Target: Hpt domain-containing protein from Candidatus Kryptonium thompsoni

Target sequence: MGDIPADEWKKLIKFFIDTAEEKVNQMKKALETKDLKVIQLYAHQLKGSGEAFGFQEITEISELIEQKCILDSCSDDELCKMIQKLSDTIEKFKSRYIN

Starting nanobody, and first template: DVQLVESGGGLVHPGGSLRLSCAASGRTSSITDVGWFRQAPGKDREFVAAIFLSLRISYYADSVQGRFTISRDNDKNSVYLQMNSLKPEDTAVYYCAAATRGPVDGRPSEFDYWGRGTQVTVSS

Predicted starting complex, target first:
């Protein structure tokens, strides 16, 4: 029942960050082949998990990427910039947890 | 800004119980985690327990797991630390702390706001 050790909580946070990095890497690869469906899928997943873990900035960028993919409403260059911003944001949060 | 006010400290015999309260006010909607730290004389500030509000996950230092329980009262914007089976080594000033920049792993540097502390003394 109930409560977890702080070490287990740390592992959950690290798992989220590692998974988020992998998903962004997959988005970058999918952009090379202009596979908007794959980018949309990973953005949707990051929106959901970011919301659950309270990573508001990751959630907001992921939602924007998802919407742009659904609407097919931005250039590959614009999408690349948004994916890079998401990557940079994840790195910012990762650096908080290494120390 | 967020303001945190602790209460409930005091003197208790070993094996006894105390319940600490932390009342939060101000811009509390940005709080992701609320927790408790303690500092005994001559020691570094030590993580005790915290709650990640979004998923209601409570997490504890090994030294208090099973004896302490953190809980939240949404109606009063308050967090509580129920301390059971108290030991002399639990004697410290207890500080409430809040994080606002996303989930934190219990390091003091990751908590942005701090209360002034309440003394807990466990002694015969």
């Amino acid at each position: 029942m109930g409560d977890i050790p702080a070490d287990e909580w740390k592992k959950l946070i690290k798992f989220f960050i590692d998974t988020a990095e992998e998903k962004v890497n997959q988005m970058k690869k999918a952009l090379e082949t202009k596979d908007l469906k794959v980018i949309q899928l990973y953005a949707h997943q990051l929106k959901g998990s970011g919301e659950a873990f309270g990573f508001q900035e990751i959630t907001e960028i992921s939602e924007l990427i998802e919407q742009k993919c659904i609407l097919d409403s931005c250039s590959d260059d614009e999408l690349c910039k948004m994916i890079q911003k998401l990557s940079d944001t994840i790195e910012k949060f990762k650096s908080r947890y290494i120390n | 800004d967020v303001q945190l006010v602790e209460s409930g400290g005091g003197l208790v015999h070993p094996g006894g119980s105390l319940r600490l309260s932390c009342a939060a006010s101000g811009r509390t909607s940005s709080i992701t985690d609320v927790g408790w730290f303690r500092q005994a004389p001559g020691k570094d500030r030590e993580f005790v327990a915290a709650i990640f509000l979004s998923l209601r996950i409570s997490y504890y230092a090994d030294s208090v797991q099973g004896r302490f329980t953190i809980s939240r009262d949404n109606d009063k914007n308050s967090v509580y630390l129920q301390m059971n089976s108290l030991k002399p080594e639990d004697t410290a000033v207890y500080y409430c702390a809040a994080a606002t920049r996303g989930p934190v792993d219990g390091r003091p540097s990751e908590f942005d706001y701090w209360g002034r502390g309440t003394q807990v003394t466990v002694s015969s």

Everything said here about structure and binding comes from computation; nobody has measured any of it at the bench.

## Variant 1: L55F

Residue numbers run sequentially along each chain. Position 55 of the binder is in CDR2, where Leu55 rests against the target's Ala52, near the end of a helix. The change swaps a branched aliphatic side chain for a flat aromatic one. Both are hydrophobic, so this is mostly a test of shape and size.

The variant scores far below the template, which stays as it is. Phe55 has no position the model is sure of, so there are no new contacts to read. A plausible reason is that the bulkier ring is harder to accommodate here than the slimmer leucine.

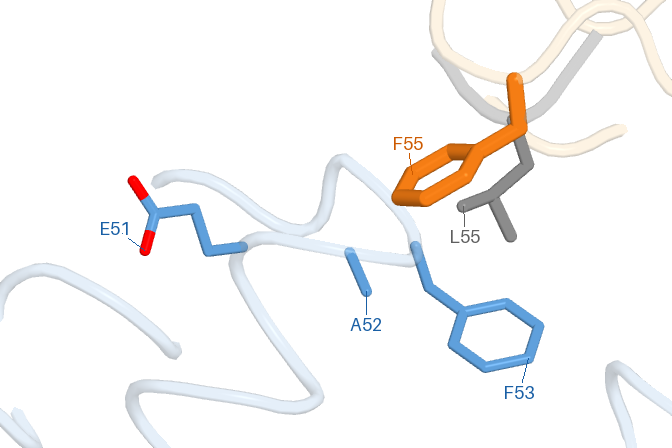
L55F laid onto the earlier design's pose, with the old side chain in gray, the new one in orange and the target's Glu51, Ala52 and Phe53 in blue. Here and below, any dashes link polar atoms that lie close in one sampled model; the text counts only contacts that most of the models share.

## Variant 2: F52N/E110N

Two changes arrive together. In CDR2, the binder's Phe52 sits against the target's Trp9 and Phe53. In CDR3, Glu110 makes only passing contact with the target's Arg96. Both become asparagine, which is small, polar and uncharged.

The pair scores far above the template and becomes the new one. Asn52 still touches Trp9, and its side chain now hydrogen-bonds to the backbone of Phe53. Asn110 hydrogen-bonds to Arg96 twice over, through its own backbone and through its side chain to the target's backbone. Nearby, Leu55 now reaches Trp9. Asparagine can probably satisfy exposed backbone groups that phenylalanine cannot, but nothing here separates the two changes, so the gain belongs to the pair.

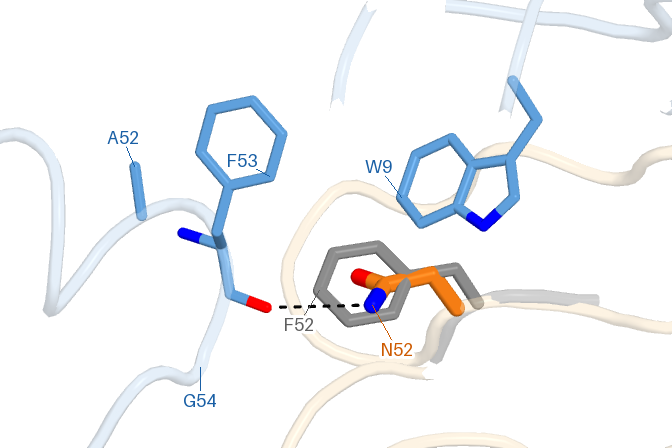
F52N in CDR2, with the target's Trp9, Ala52, Phe53 and Gly54.

## Variant 3: G102E

Gly102 is in CDR3, with no side chain of its own, and it just grazes the target's Gly54, Phe93 and Arg96. The change puts a long, negatively charged side chain there.

This one scores far below the template, so the change is dropped. That happens even though Glu102 gains a good deal of contact: it hydrogen-bonds to the backbone of Phe55, Gln56 and Glu57 and lies against Phe55, Gln56 and Phe93. It also brings its negative charge close to that of the target's Glu57, which is a likely cost. Meanwhile Arg101 loses its backbone hydrogen bond to Arg96, and Arg107 loses its contacts with Tyr97. More contact at one residue does not guarantee a better predicted interface.

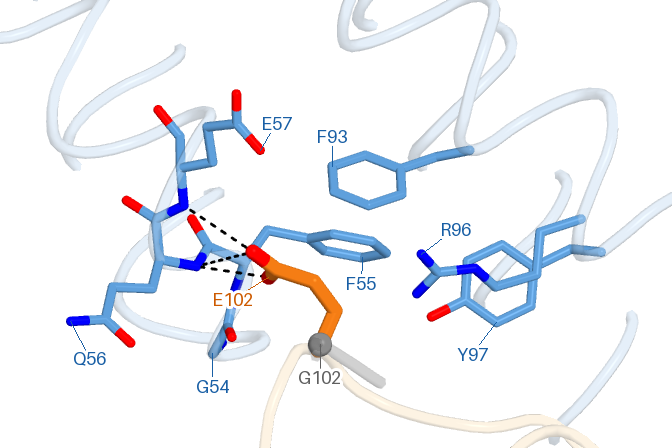
G102E in CDR3, with the target's Gly54, Phe55, Gln56, Glu57, Phe93, Arg96 and Tyr97.

## Variant 4: R107A

Arg107, also in CDR3, looks busy. Its side chain hydrogen-bonds to the target's backbone at Arg96, Tyr97, Ile98 and Asn99, and lies against the last three. Alanine removes nearly all of that side chain.

The variant scores level with the template, and the template is kept. Ala107 has no lasting contact with the target, so a whole set of modelled hydrogen bonds disappears at no visible cost. One inference is that a long, flexible, charged arginine pays about as much to be held in place as it earns from those bonds.

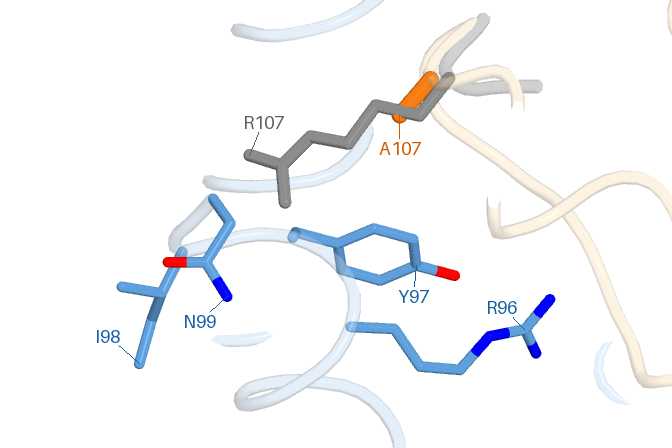
R107A in CDR3, with the target's Arg96, Tyr97, Ile98 and Asn99.

## Variant 5: S54L

Ser54 in CDR2 lightly brushes the target's Glu51, Ala52, Phe53 and Gly54. Leucine is larger and purely hydrophobic.

Here the variant scores below the template, a plain drop rather than a collapse, and the change is not kept. Leu54 does settle against Ala52, and the neighboring Ser58 picks up contact with Asp3. The contacts alone therefore don't account for the loss. Giving up a polar side chain for a greasy one at a lightly buried spot may be part of it.

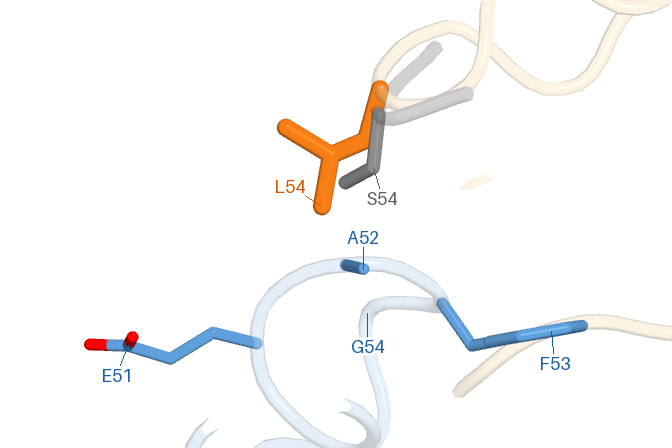
S54L in CDR2, with the target's Glu51, Ala52, Phe53 and Gly54.

## Variant 6: L55K

Position 55 comes up again, now in a template where Leu55 touches Trp9, Ala52 and Phe53 of the target. Lysine is long and flexible, with a positive charge at its tip.

It scores above the template, a plain gain, and L55K is carried forward. Lys55 keeps its contact with Trp9 and Phe53, and its backbone pairs with that of Ala52 through a hydrogen bond. Ser54 also moves into contact with Phe53. Lysine's slim hydrocarbon chain can lie along aromatic residues while its charged end stays in water, which probably suits this edge better than a bulky ring would.

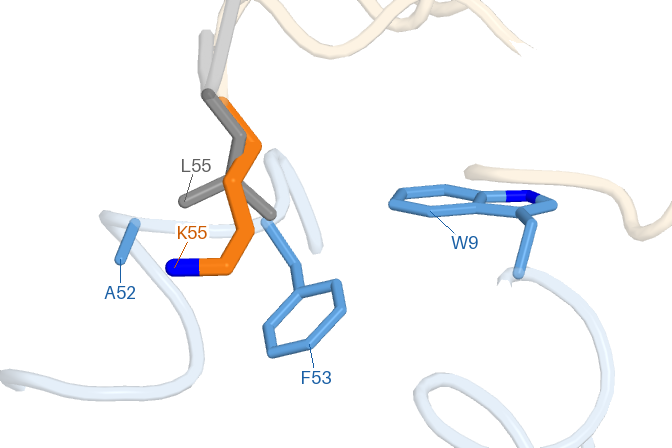
L55K in CDR2, with the target's Trp9, Ala52 and Phe53.

## Variant 7: G102T/N110L

Both changes are in CDR3. Gly102 skims the target's Phe93 and Arg96, while the side chain of Asn110 hydrogen-bonds to the backbone of Arg96. Threonine adds a branched side chain at 102, and leucine removes the polar group at 110.

The double variant scores far below the template, which remains in place. Neither new residue is placed with any confidence, so there is no contact pattern to interpret. Leucine cannot make the side-chain hydrogen bond that Asn110 made, which may matter, but the pair doesn't reveal which change does the harm.

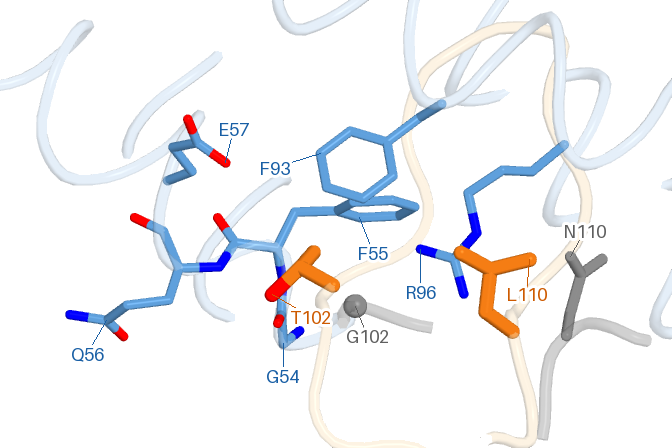
G102T and N110L laid onto the earlier design's pose, with the target's Gly54, Phe55, Gln56, Glu57, Phe93 and Arg96.

## Variant 8: Y59M

Tyr59 in CDR2 lies against the target's Ala6 and Trp9. Methionine is also sizeable and hydrophobic, but it has neither the aromatic ring nor the hydroxyl.

The result is far below the template, and Tyr59 stays. Met59 still touches Trp9 but loses Ala6. The disturbance spreads: Asn52 loses both its contact with Trp9 and its hydrogen bond to Phe53, even as Lys55 and Pro103 find new partners. The likely lesson is that a flexible hydrophobic chain is a poor stand-in for a flat aromatic ring beside Trp9.

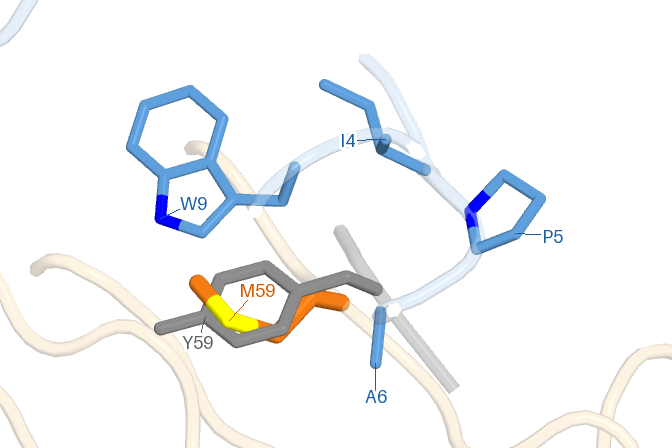
Y59M in CDR2, with the target's Ile4, Pro5, Ala6 and Trp9.

## Variant 9: Y59G/R107Q

This variant joins a CDR2 change to a CDR3 change. Tyr59 touches Ala6 and Trp9, as before. Arg107 hydrogen-bonds to the backbone of Tyr97, Ile98 and Asn99 and lies against all three. Glycine strips position 59 bare, while glutamine keeps a polar side chain at 107 without the charge.

It scores far below the template, so neither change is kept. The model can't place either residue reliably. Loss of the aromatic side chain at 59 is a reasonable suspect, but this variant on its own can't assign the blame.

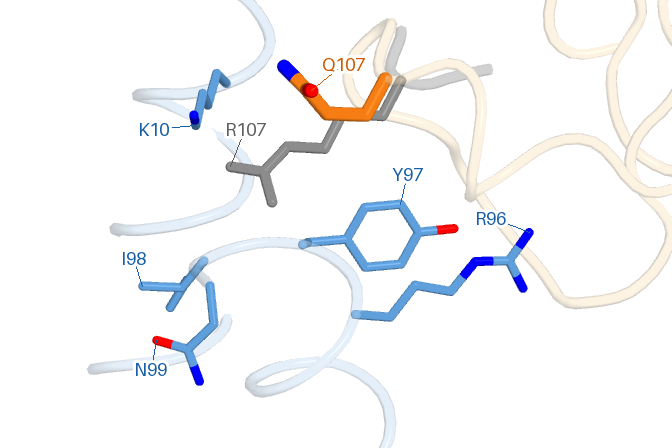
R107Q in CDR3, with the target's Lys10, Arg96, Tyr97, Ile98 and Asn99.

## Variant 10: Y59G

Now the glycine change stands alone, with Arg107 left intact. What is at stake is again the contact of Tyr59 with Ala6 and Trp9.

By itself it also scores far below the template, which is unchanged. Gly59 has no dependable position against the target. Removing the aromatic side chain is thus enough to produce a large predicted loss, presumably because nothing is left to cover Trp9 from this position. The effect of R107Q in the previous variant stays unresolved.

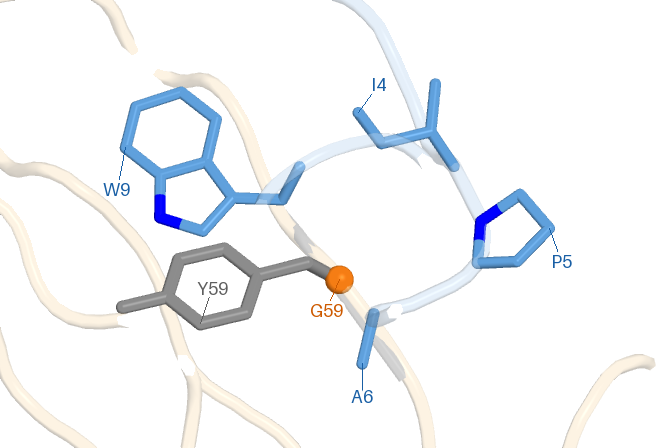
Y59G laid onto the earlier design's pose, with the target's Ile4, Pro5, Ala6 and Trp9.

## Variant 11: D105E

Asp105 in CDR3 sits against the target's Lys10 and Tyr97. Glutamate carries the same negative charge on a side chain one carbon longer.

The score is on par with the template, and the aspartate is retained. Glu105 touches the same two residues. Since the charge is preserved next to the positively charged Lys10, it makes sense that the extra length changes little.

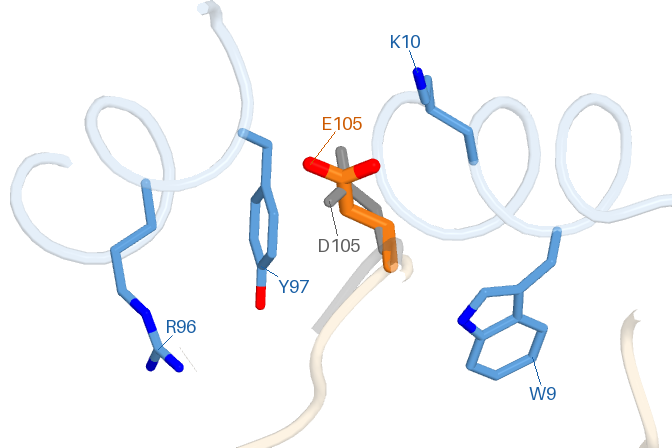
D105E in CDR3, with the target's Trp9, Lys10, Arg96 and Tyr97.

## Variant 12: N110D

Asn110 hydrogen-bonds through its side chain to the backbone of the target's Arg96. Aspartate is nearly the same size but negatively charged, and it faces a positively charged residue.

Despite that apparent match, the variant scores far below the template, and Asn110 is kept. Asp110 does form a salt bridge with Arg96, but the side-chain hydrogen bond to the backbone is gone. Asp105 also loses Tyr97, and Arg107 loses its hydrogen bonds to Tyr97 and Ile98. A neutral polar group seems to suit this spot better than a charge, perhaps because the salt bridge draws the side chain away from the backbone.

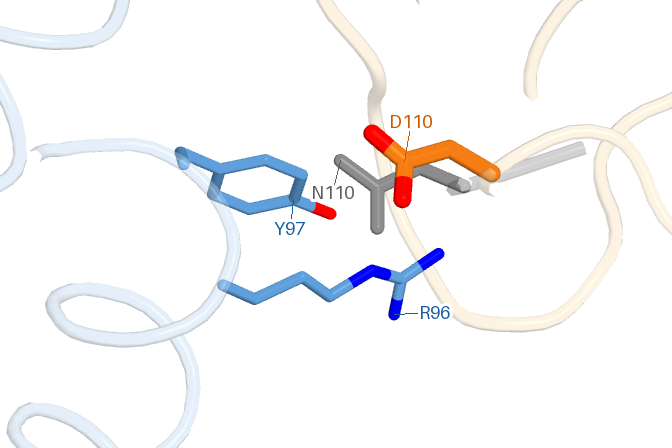
N110D in CDR3, with the target's Arg96 and Tyr97.

## Variant 13: Y59P/R101P

Two prolines go in at once. Tyr59 covers Ala6 and Trp9 from CDR2. Arg101, in CDR3, makes a backbone hydrogen bond to Arg96 while its positive charge sits close to that residue's own.

The double variant scores far below the template, and both changes are discarded. Neither proline has a trustworthy position. Proline lacks the backbone NH and is rigid, so it could upset either loop. The loss of Tyr59 fits the earlier pattern, but the share due to R101P can't be separated.

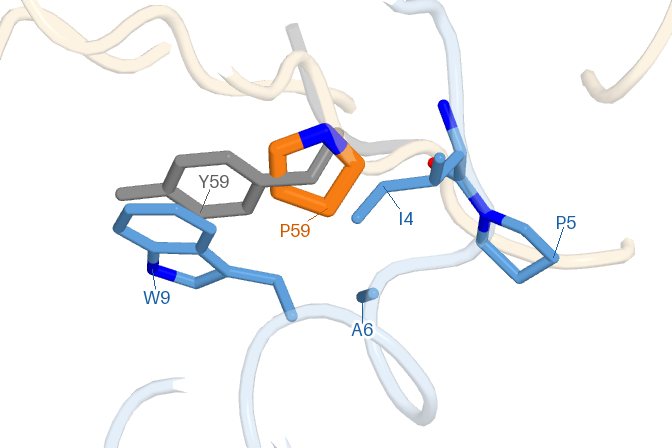
Y59P laid onto the earlier design's pose, with the target's Ile4, Pro5, Ala6 and Trp9.

## Variant 14: V104T

Val104 is in CDR3, and its one listed contact is a backbone hydrogen bond to the target's Trp9. Threonine has almost the same shape, with a hydroxyl in place of one methyl.

This variant scores above the template, again a plain gain, and V104T is carried forward. Thr104 keeps the same backbone hydrogen bond and adds no direct contact of its own. The differences are next door: Pro103 gains a backbone hydrogen bond to Arg96, and Asn110 now rests against Arg96. The contacts don't show how the hydroxyl brings this about.

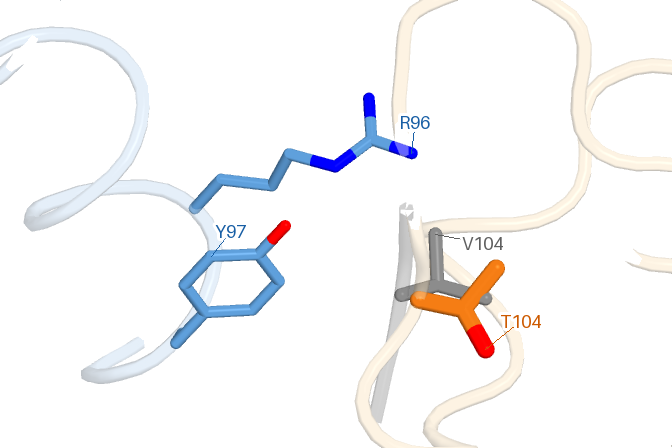
V104T in CDR3, with the target's Arg96 and Tyr97.

## Variant 15: D105L/N110F

Asp105 touches Lys10 and Tyr97. Asn110 hydrogen-bonds to Arg96 through both backbone and side chain, and lies against Arg96 and Tyr97. Both polar residues become large hydrophobic ones.

The pair scores far below the template, which is retained. Leu105 adds Ile13 to its contacts, and Phe110 still covers Arg96 and Tyr97. However, all the hydrogen bonds of Asn110 vanish, as do the backbone ones from Gly102 and Pro103 to Arg96. Greasy contact apparently doesn't make up for lost polar contact here, though the two changes can't be told apart.

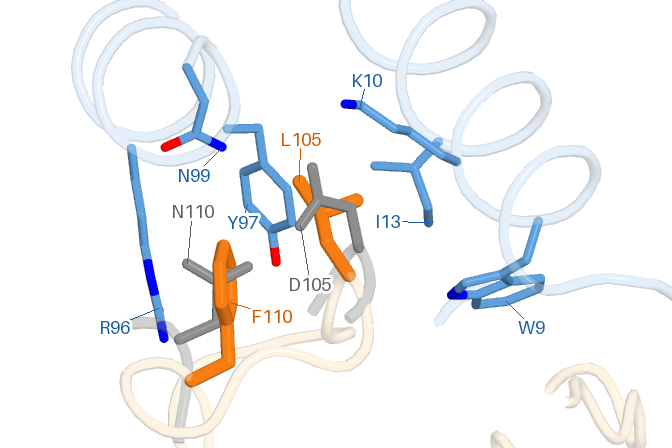
D105L and N110F in CDR3, with the target's Trp9, Lys10, Ile13, Arg96, Tyr97 and Asn99.

## Variant 16: S54Y

Back in CDR2, Ser54 now rests against the target's Phe53. Tyrosine is much larger but, like serine, carries a hydroxyl.

It scores about even with the template, so serine stays. Tyr54 keeps Phe53 and adds Gly54, while Thr32 and Pro103 also gain contacts. The added surface brings no predicted benefit. Set beside the poorer S54L, this hints that some polarity helps at 54, though the two were tried in different templates.

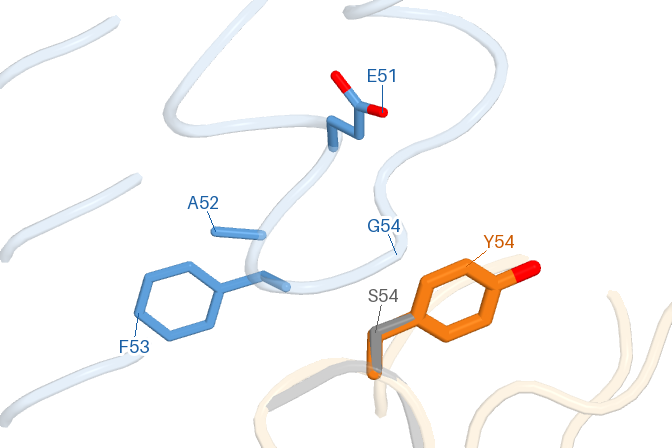
S54Y in CDR2, with the target's Glu51, Ala52, Phe53 and Gly54.

## Variant 17: P103L

Pro103 sits near the tip of CDR3, against the target's Gly54 and Phe55, with backbone hydrogen bonds to Arg96 and Tyr97. Leucine is hydrophobic too, but more flexible.

The variant scores far below the template, and the proline is kept. Leu103 can't be placed with confidence. Since hydrophobicity is preserved, proline's rigidity may be what matters, perhaps by holding the loop in shape.

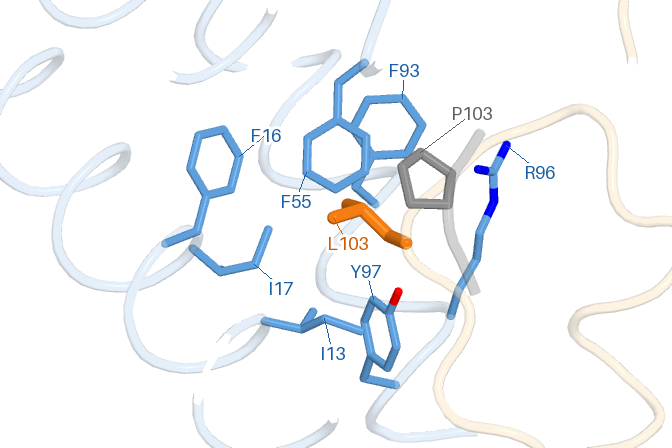
P103L in CDR3, with the target's Ile13, Phe16, Ile17, Phe55, Phe93, Arg96 and Tyr97.

## Variant 18: Y59M

This repeats an earlier change in a newer template, which now has Thr104. Tyr59 still covers Ala6 and Trp9.

Once more the score lands far below the template, and tyrosine stays. This time Met59 has no settled position at all. The same large loss in two backgrounds strengthens the inference that an aromatic side chain is needed here.

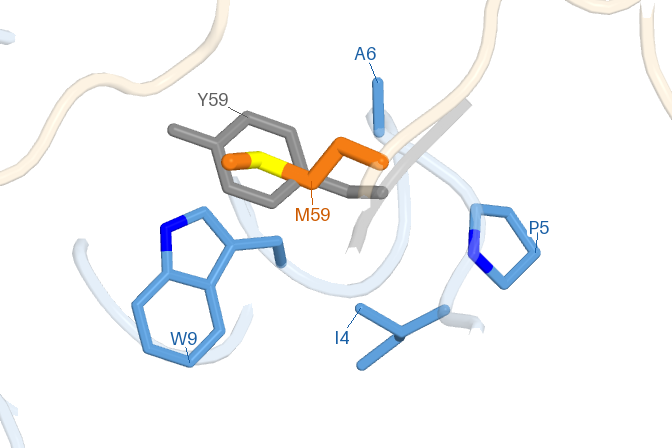
Y59M in CDR2, with the target's Ile4, Pro5, Ala6 and Trp9.

## The best design

The best-scoring design is the template left standing, which carries F52N, E110N, L55K and V104T. It is predicted to be far better than the starting nanobody, with a confidently modelled interface.

Best design: DVQLVESGGGLVHPGGSLRLSCAASGRTSSITDVGWFRQAPGKDREFVAAINLSKRISYYADSVQGRFTISRDNDKNSVYLQMNSLKPEDTAVYYCAAATRGPTDGRPSNFDYWGRGTQVTVSS

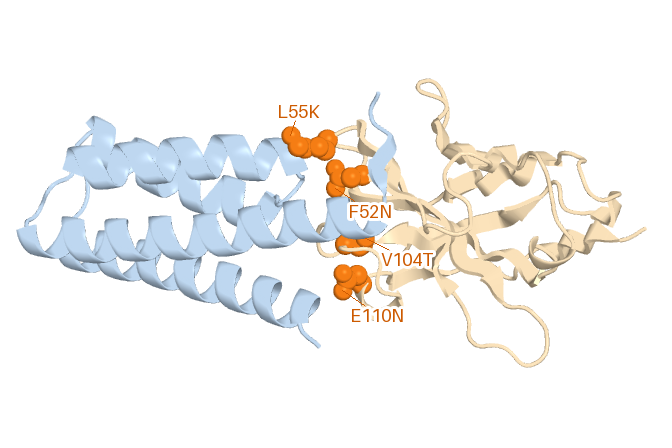
The whole final complex, with the target in pale blue, the binder in pale orange and the side chains that differ from the start as orange spheres.

## What this target wants from a binder

The predictions favor a CDR2 that covers Trp9 with an aromatic residue. Tyr59 is the clearest case: glycine alone and methionine in two templates all score far lower, and proline does too, though only alongside another change. At 55, the slim, flexible lysine is favored over leucine, and phenylalanine does badly. Position 54 tolerates serine or tyrosine, while leucine is worse. Asn52 looks useful for its hydrogen bond to Phe53, but it was only tested together with E110N.

In CDR3, the predictions favor a neutral polar Asn110 beside Arg96. Aspartate fails there even with a salt bridge, and leucine and phenylalanine fail only in pairs, so the case against them is weaker. Keep Pro103, and avoid a negative charge at Gly102, close to Glu57. Threonine is preferred to valine at 104, for reasons the contacts leave open. An acidic residue at 105, near Lys10, works at either length. Arg107 appears dispensable, however many hydrogen bonds it shows.

The broader pattern is that counting contacts misleads. The predictions favor polar side chains that meet exposed backbone, one well-placed aromatic over Trp9 and a rigid proline in CDR3, rather than extra bulk or extra charge.